The target is a bacterial polymerase beta nucleotidyltransferase domain-containing protein.

Target sequence: MTTEQQIVATFLPFAPEKIILFGSQAHGGNDEFSDIDLIIVYKTEKRFMDRLRDLYMAWNFSKAVDILAYTPDEFNMMIRENPFIQDAVANGKTLYARPH

Starting minibinder sequence: MSEKELNKLVKELLKLYLEQLRAYQKLIRVARKYGLDVEKVKEVVYERMSEFLSKLENKTLEEAIEDAKKEIKEVKELIKEIEKEMEKR

Computed backbone of the complex, before any changes:
Amino acid sequence: MTTEQQIVATFLPFAPEKIILFGSQAHGGNDEFSDIDLIIVYKTEKRFMDRLRDLYMAWNFSKAVDILAYTPDEFNMMIRENPFIQDAVANGKTLYARPH
Amino acid sequence: MSEKELNKLVKELLKLYLEQLRAYQKLIRVARKYGLDVEKVKEVVYERMSEFLSKLENKTLEEAIEDAKKEIKEVKELIKEIEKEMEKR
């Protein structure tokens, strides 16, 4: 399985609206030492830190992952207002988007 | 305490919590690498993370930050102990 396939398979059970790969892994560098940087958008009533606990614990592969977890409403606000998220989305790779 | 000082502490706590999560991920990877009981390690990690999160309601930000630092240190030391012990073999 490729790293991208591992990511989608791991997080699909959370019923995400969107999974975005950003950072060095999104730019074609398959550097063994580079971390995986993800934005995961999914509906949840959990606090931000509880989301991170659940998502980080779901990851079972050797490469380290860093995750930002937003609800759809939070994500829509962040892409309007947050320069870091704007850059991550603009230069990132959408690995999964929920079909209509 | 000013709003700026509060925001600084919240950012520091989040930063440390992410470091704690990464330390736990490394512990699980090291356990898998050396054939330890990965499922037991994951159970312990989940319990410790849940306890940390449940205690946040009853702690100041400074106390939570210090707890996170202690946990990171303990996990990193455990990783080093596992690596040292397994390399003897």

Every structure and every effect on binding described here comes from computation rather than experiment.

The first variant gives the binder alanine in place of both Gln25 and Ile28, glutamate in place of Arg32 and leucine in place of Ser50. Versus the starting design, which is the initial template, it is predicted to bind far worse. No reliable complex emerges. The alanines may be too short to reach target Tyr56 and Met57, and glutamate cannot reproduce the hydrogen bond from Arg32 to the backbone of target Asn60.

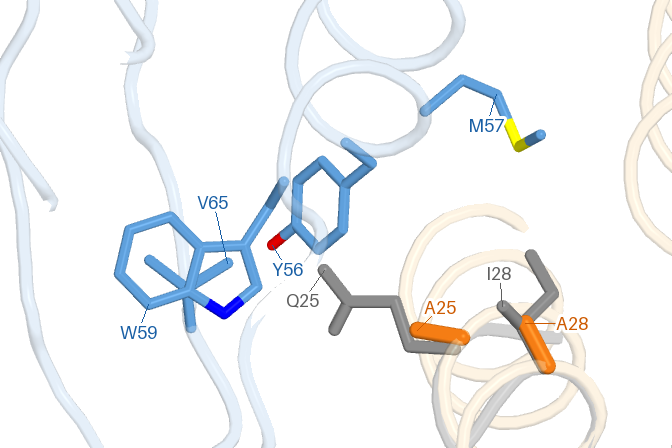
Alanines in place of Gln25 and Ile28, overlaid on the template's pose, with old side chains gray, new ones orange and target Tyr56 and Met57 blue. These views use one predicted model apiece and draw its polar contacts as dashes; a bond that most other predictions lack is treated as absent in the text.

According to the prediction, arginine in place of both Tyr17 and Leu21, with lysine in place of both Arg29 and Tyr46, makes the binder far worse at holding the target. Its placement becomes uncertain. Tyr17 and Leu21 together cover target Met49, Leu52 and Tyr56, a hydrophobic patch where burying charge is probably costly.

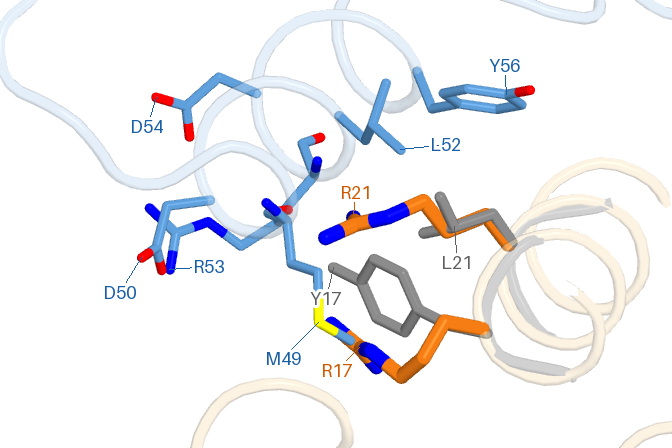
Arginines in place of Tyr17 and Leu21, overlaid on the template's pose beside target Met49, Leu52 and Tyr56.

Were the binder to take on phenylalanine in place of Tyr17 and asparagine in place of Leu53, the expected result would be little change in binding. Without its hydroxyl, residue 17 loses the hydrogen bond to the backbone of target Met49, but Asn53 bonds to that backbone and to target Asp50. New polar contacts may offset lost packing on target Phe48 and Leu52. The template stands.

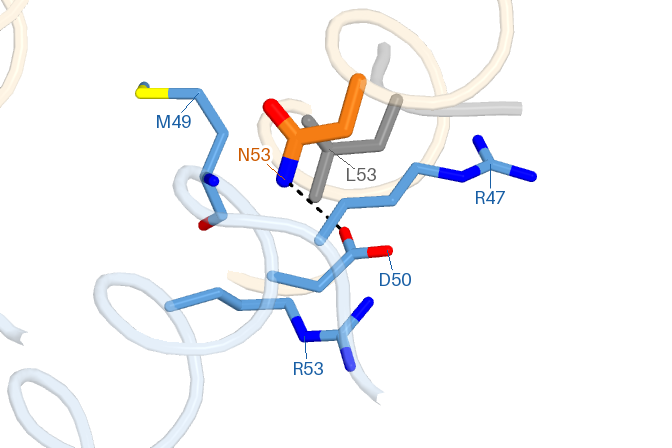
Asparagine in place of Leu53, near target Met49, Asp50 and Arg53.

With alanine in place of both Val10 and Val44, threonine in place of Ser50 and lysine in place of Glu81, the computed outcome is positive for binding. Residue 50 only grazes target Arg53, before and after, and the others make no lasting contact. Binder Gln25 gains a hydrogen bond to the backbone of target Val65, but the mutated residues' own contacts do not explain the improvement. This variant becomes the template.

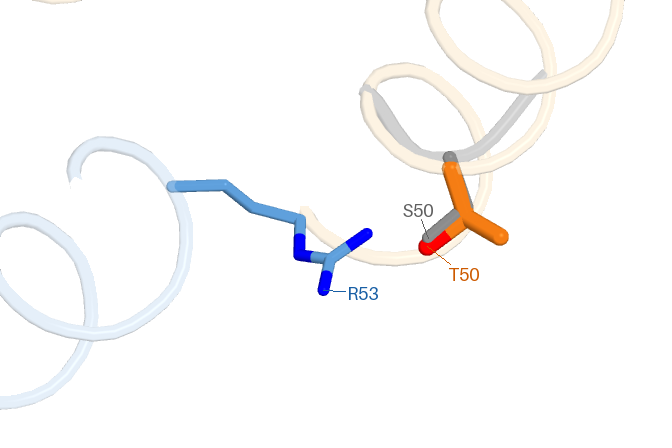
Threonine in place of Ser50, beside target Arg53.

Versus the new template, a variant with lysine in place of both Leu14 and Ile28, glutamate in place of Arg32 and valine in place of Phe52 is predicted to bind far worse. It cannot be placed with confidence. Leu14 and Ile28 rest on target Phe48 and Met57, respectively, nonpolar partners that would do little to compensate lysine for leaving water.

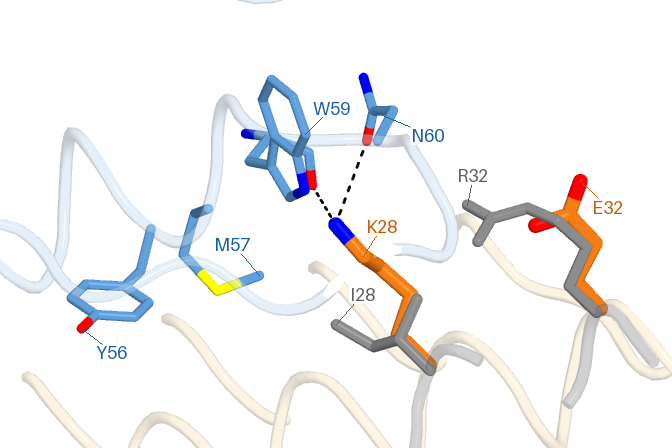
Lysine in place of Ile28 and glutamate in place of Arg32, near target Met57 and Asn60.

According to the prediction, leucine in place of both Arg29 and Phe52 makes the binder worse at holding the target. Leu29 still lies against target Ser62, while residue 52 loses its faint contact with target Met49. Binder Thr50 even gains a hydrogen bond to target Arg53, so the contacts explain little, though leucine may suit the polar loop around Ser62 less well than arginine.

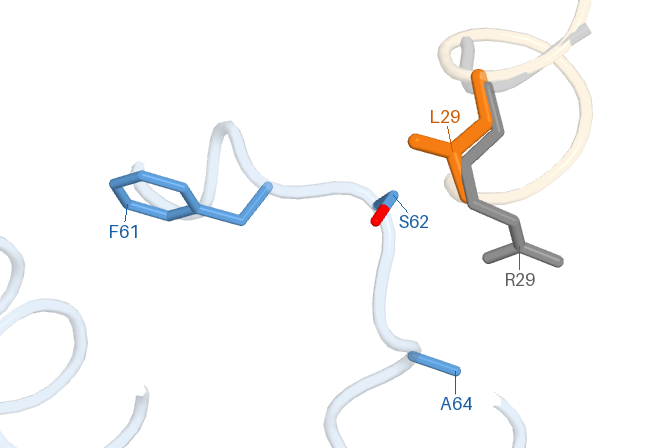
Leucine in place of Arg29, near target Phe61, Ser62 and Ala64.

Were the binder to take on leucine in place of Tyr17 and glutamate in place of Thr50, the modelled result would be a large loss of binding. No dependable arrangement is found. Leucine lacks the ring that meets target Met49 and Leu52 and the hydroxyl that bonds to the Met49 backbone. Glutamate could share the blame, despite the nearby positive charge of target Arg53.

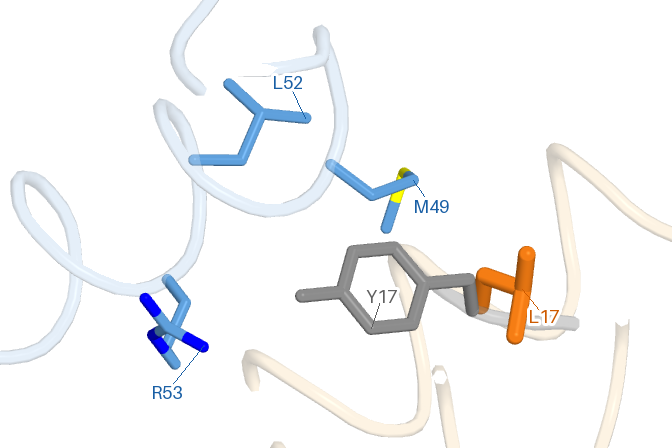
Leucine in place of Tyr17, near target Met49, Leu52 and Arg53.

For methionine in place of Tyr17, asparagine in place of Lys42, phenylalanine in place of Val45 and tryptophan in place of Tyr46, the computed outcome is strongly negative for binding. The complex is left unresolved. In the template, Lys42 and Val45 touch target Met57 and Tyr46 lies on target Arg53. Larger rings may crowd this stretch of helix, while asparagine may fall short of it.

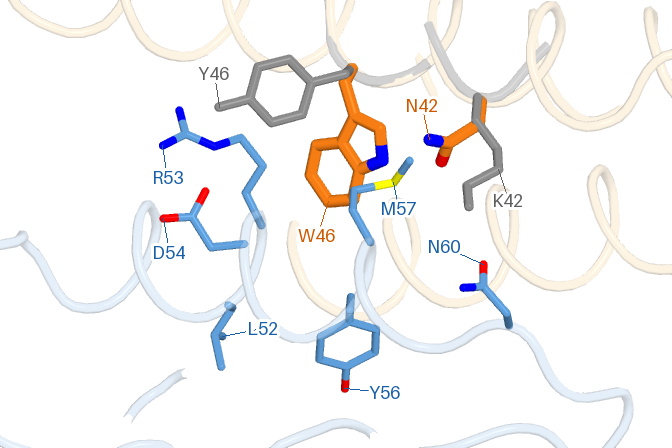
Tryptophan in place of Tyr46 and asparagine in place of Lys42, overlaid on the template's pose near target Arg53, Met57 and Asn60.

Versus the template, a binder with arginine in place of both Tyr17 and Lys42 and valine in place of both Leu18 and Thr50 is expected to bind far worse. It finds no convincing seat. Leu18 and Thr50 make only glancing contacts, so a plausible cause is the charge replacing Tyr17 beside target Met49 and Leu52, although no mutation is isolated.

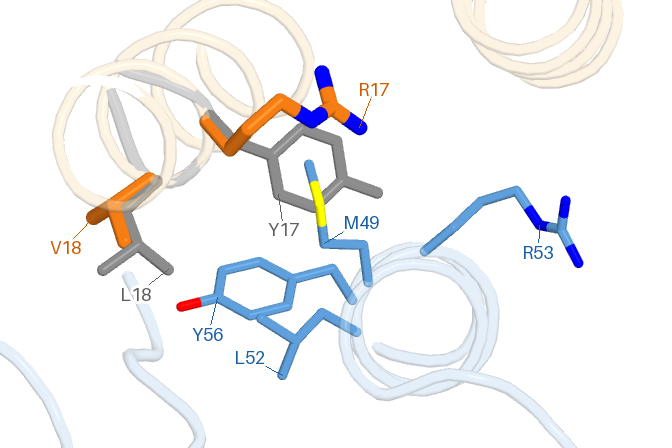
Arginine in place of Tyr17 and valine in place of Leu18, overlaid on the template's pose near target Met49, Leu52 and Tyr56.

According to the prediction, arginine in place of Lys42 and serine in place of Val45 make the binder better at holding the target. Residue 42 stays against target Met57 and trades a hydrogen bond with target Asn60 for one with the Met57 backbone. Ser45 largely withdraws from Met57, but binder Tyr24 now meets it, and binder Gln25 bonds to the backbone of target Tyr56. The smaller side chain may let the helices settle differently, at the price of contact with target Phe48. Both mutations enter the template.

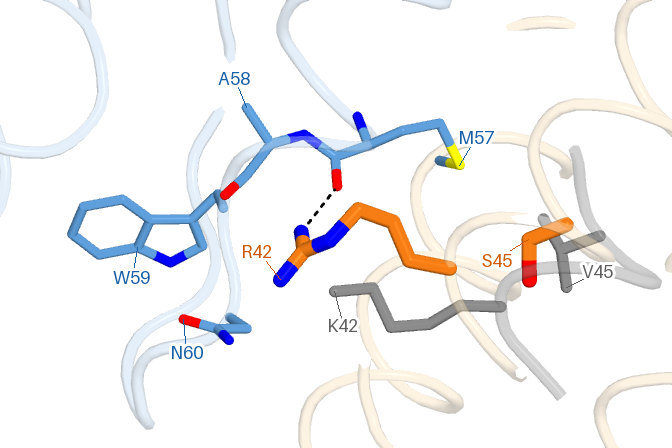
Arginine in place of Lys42 and serine in place of Val45, near target Met57 and Asn60.

Were the binder to take on lysine in place of both Arg22 and Ser54, arginine in place of Lys59 and threonine in place of Glu71, the predicted result would be an improvement in binding. Of these, only residue 22 steadily contacts the target, keeping its salt bridge to Asp66 and giving up that to Asp35. Binder Arg29 now lies against target Trp59 and Lys63 and bonds to the backbone of target Ser62, which may account for the gain. The template adopts all four mutations.

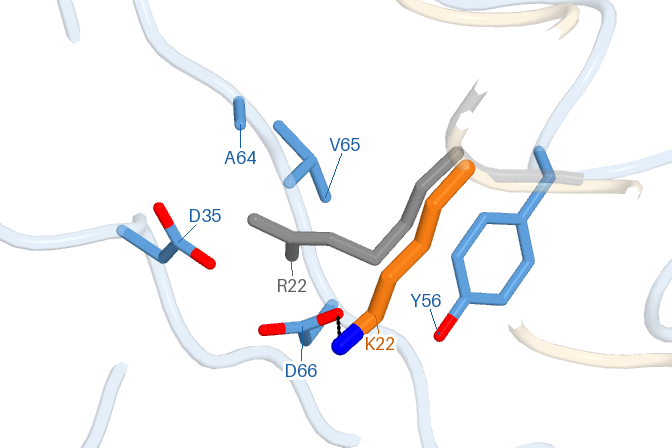
Lysine in place of Arg22, near target Asp35 and Asp66.

With alanine in place of Leu18 and valine in place of Ile28, the computed outcome against this template is strongly negative for binding. Ile28 fits against target Met57 and Asn60, whereas valine merely brushes Asn60, and Ala18 no longer reaches target Leu52. Binder Gln25 also loses its bond to target Val65, and binder Arg29 leaves target Trp59, suggesting that the trimming disturbs neighbouring contacts.

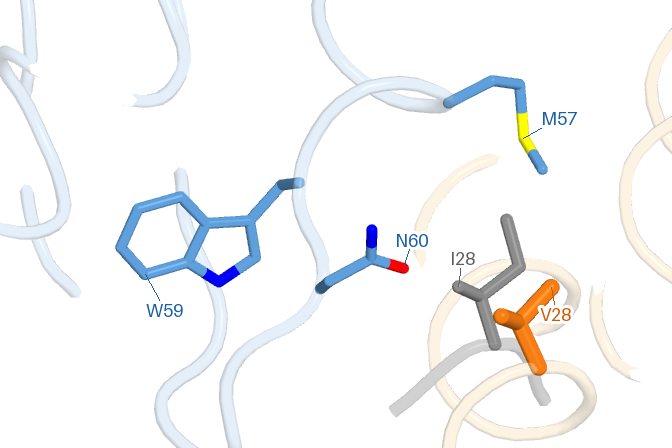
Valine in place of Ile28, near target Met57, Trp59 and Asn60.

Versus the template, a variant with histidine in place of Lys22 and methionine in place of Ile28 is predicted to bind worse. His22 touches target Tyr56 but replaces the salt bridge to target Asp66 with a hydrogen bond, probably a weaker attraction. Met28 keeps the partners of isoleucine, yet binder Gln25 and Arg29 both part from target Trp59.

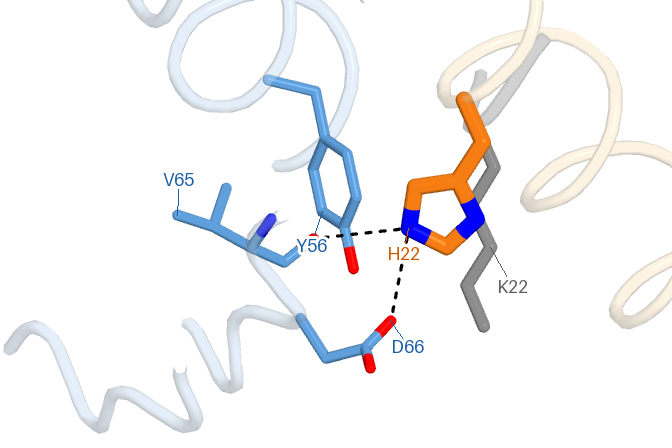
Histidine in place of Lys22, near target Tyr56 and Asp66.

According to the prediction, histidine in place of Leu21, phenylalanine in place of Tyr24, glutamate in place of Gln25 and arginine in place of Tyr46 make the binder far worse at holding the target. No trustworthy pose results. Glutamate cannot donate hydrogen bonds to the target's backbone as Gln25 can. Tyr46 by now bonds to target Arg53 and Asp54, and an arginine there may be repelled by the former.

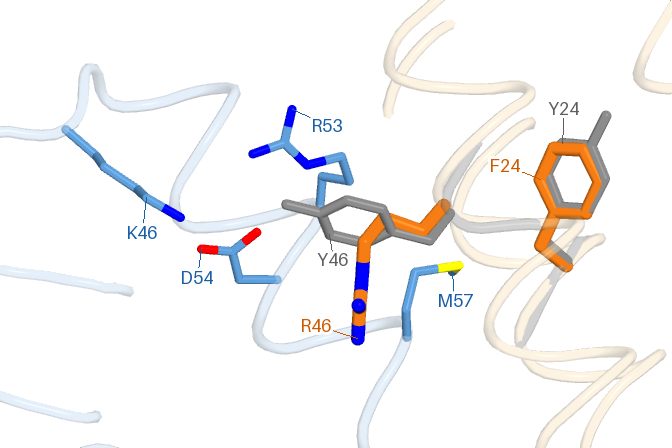
Arginine in place of Tyr46 and phenylalanine in place of Tyr24, overlaid on the template's pose near target Arg53, Asp54 and Met57.

Were the binder to take on isoleucine in place of Arg42 and valine in place of Leu53, the expected result would be a large loss of binding. Ile42 only skims target Met57, and Val53 keeps target Met49 but loses Asp50. Binder Ile28 also slips off Met57. These shorter, beta-branched side chains seem to lack the reach to cover the target helix.

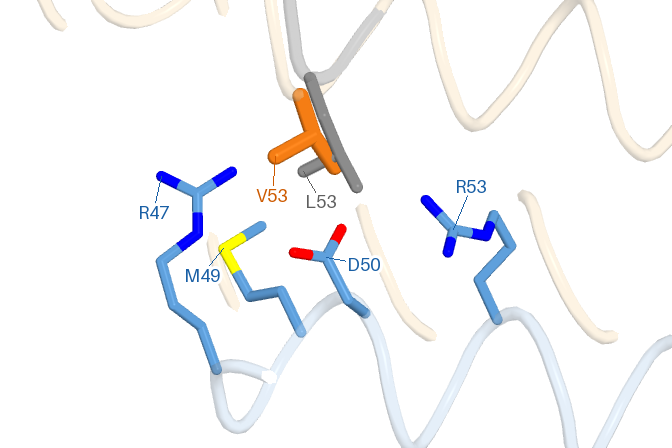
Valine in place of Leu53, near target Met49 and Asp50.

For valine in place of both Leu21 and Ile28, isoleucine in place of Arg42 and aspartate in place of Tyr46, the computed outcome is strongly negative for binding. The binder's position is undetermined. Each mutation shortens a side chain that meets the target between Leu52 and Asn60, and Asp46 may also be repelled by target Asp54.

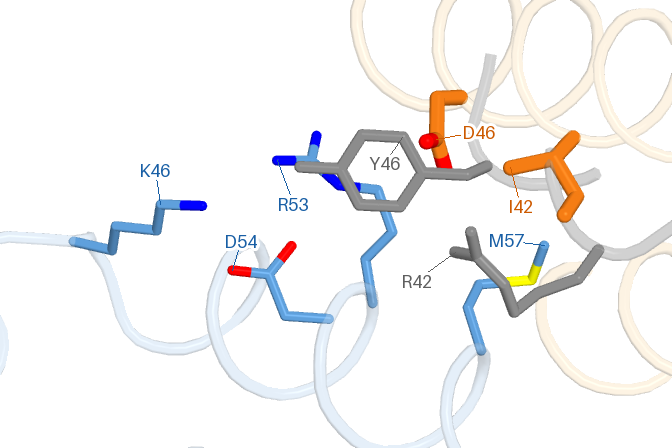
Aspartate in place of Tyr46 and isoleucine in place of Arg42, near target Arg53, Asp54 and Met57.

Versus the template, a binder with phenylalanine in place of Leu21, arginine in place of Gln25, lysine in place of Arg32 and aspartate in place of Val38 is predicted to bind far worse. No credible complex appears. Leu21 sits among target Leu52, Arg53 and Tyr56, and Gln25 bridges the backbones of target Tyr56 and Val65. Neither site may have room for more bulk.

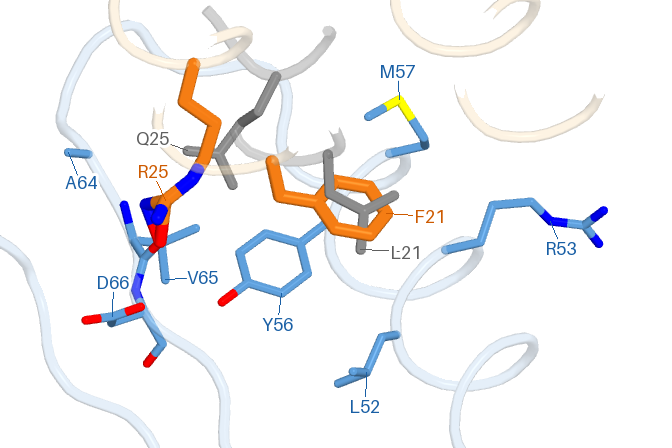
Arginine in place of Gln25 and phenylalanine in place of Leu21, near target Leu52, Tyr56 and Val65.

According to the prediction, arginine in place of Gln25, lysine in place of Arg32, aspartate in place of Val38 and serine in place of Thr50 make the binder far worse at holding the target. Placement is again uncertain, even with Leu21 intact. Suspicion falls on the mutations shared with the previous variant, which replace the Gln25 bridge and the side chains of Arg32 and Val38 against target Asn60.

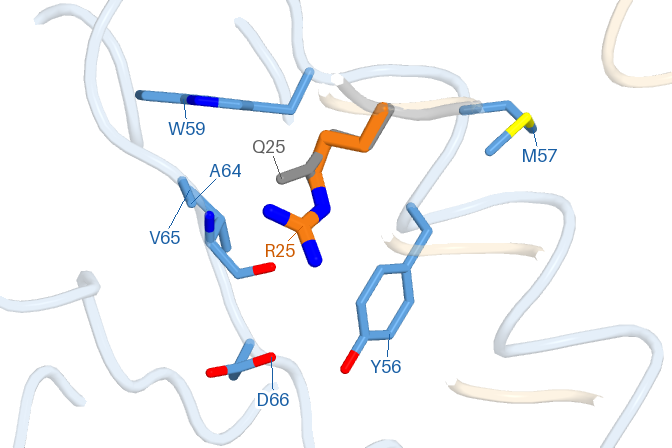
Arginine in place of Gln25, overlaid on the template's pose near target Tyr56, Trp59 and Val65.

The best design is the last template, predicted to bind far better than the start. It carries Ala10, Lys22, Arg42, Ala44, Ser45, Thr50, Lys54, Arg59, Thr71 and Lys81.

Final sequence: MSEKELNKLAKELLKLYLEQLKAYQKLIRVARKYGLDVEKVREASYERMTEFLKKLENRTLEEAIEDAKKTIKEVKELIKKIEKEMEKR

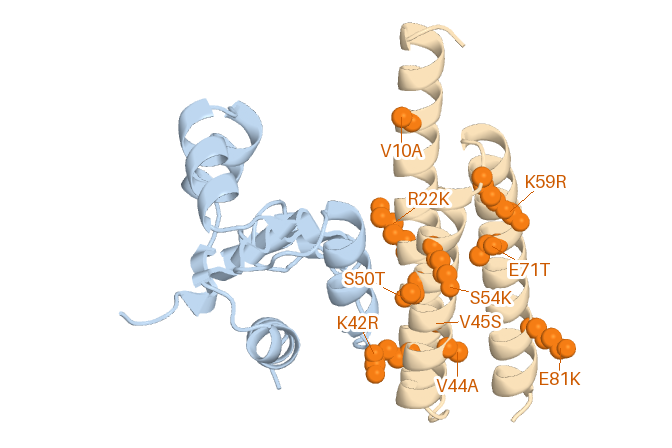
The final complex, with the target pale blue, the binder pale orange and side chains that differ from the start as orange spheres.

The predictions favor a binder that covers the target helix from Met49 to Met57 with closely fitting side chains: an aromatic ring at binder position 17, leucine at 21, isoleucine at 28, and tyrosines at 24 and 46. Arginine at 42 does well together with serine at 45. Leucine suits position 53, although asparagine is tolerated alongside Phe17.

Along the target's adjoining loop and strand, the predictions favor polar partners: binder Gln25 to bridge backbone groups, Arg29 and Arg32 to lie along the loop, and a positive charge at 22 facing target Asp66. They disfavor variants that put charge at 17, 21 or 28, shorten the side chains at 28 or 42, or replace Gln25 or Tyr46. Because the mutations come in groups, each of these preferences remains an inference.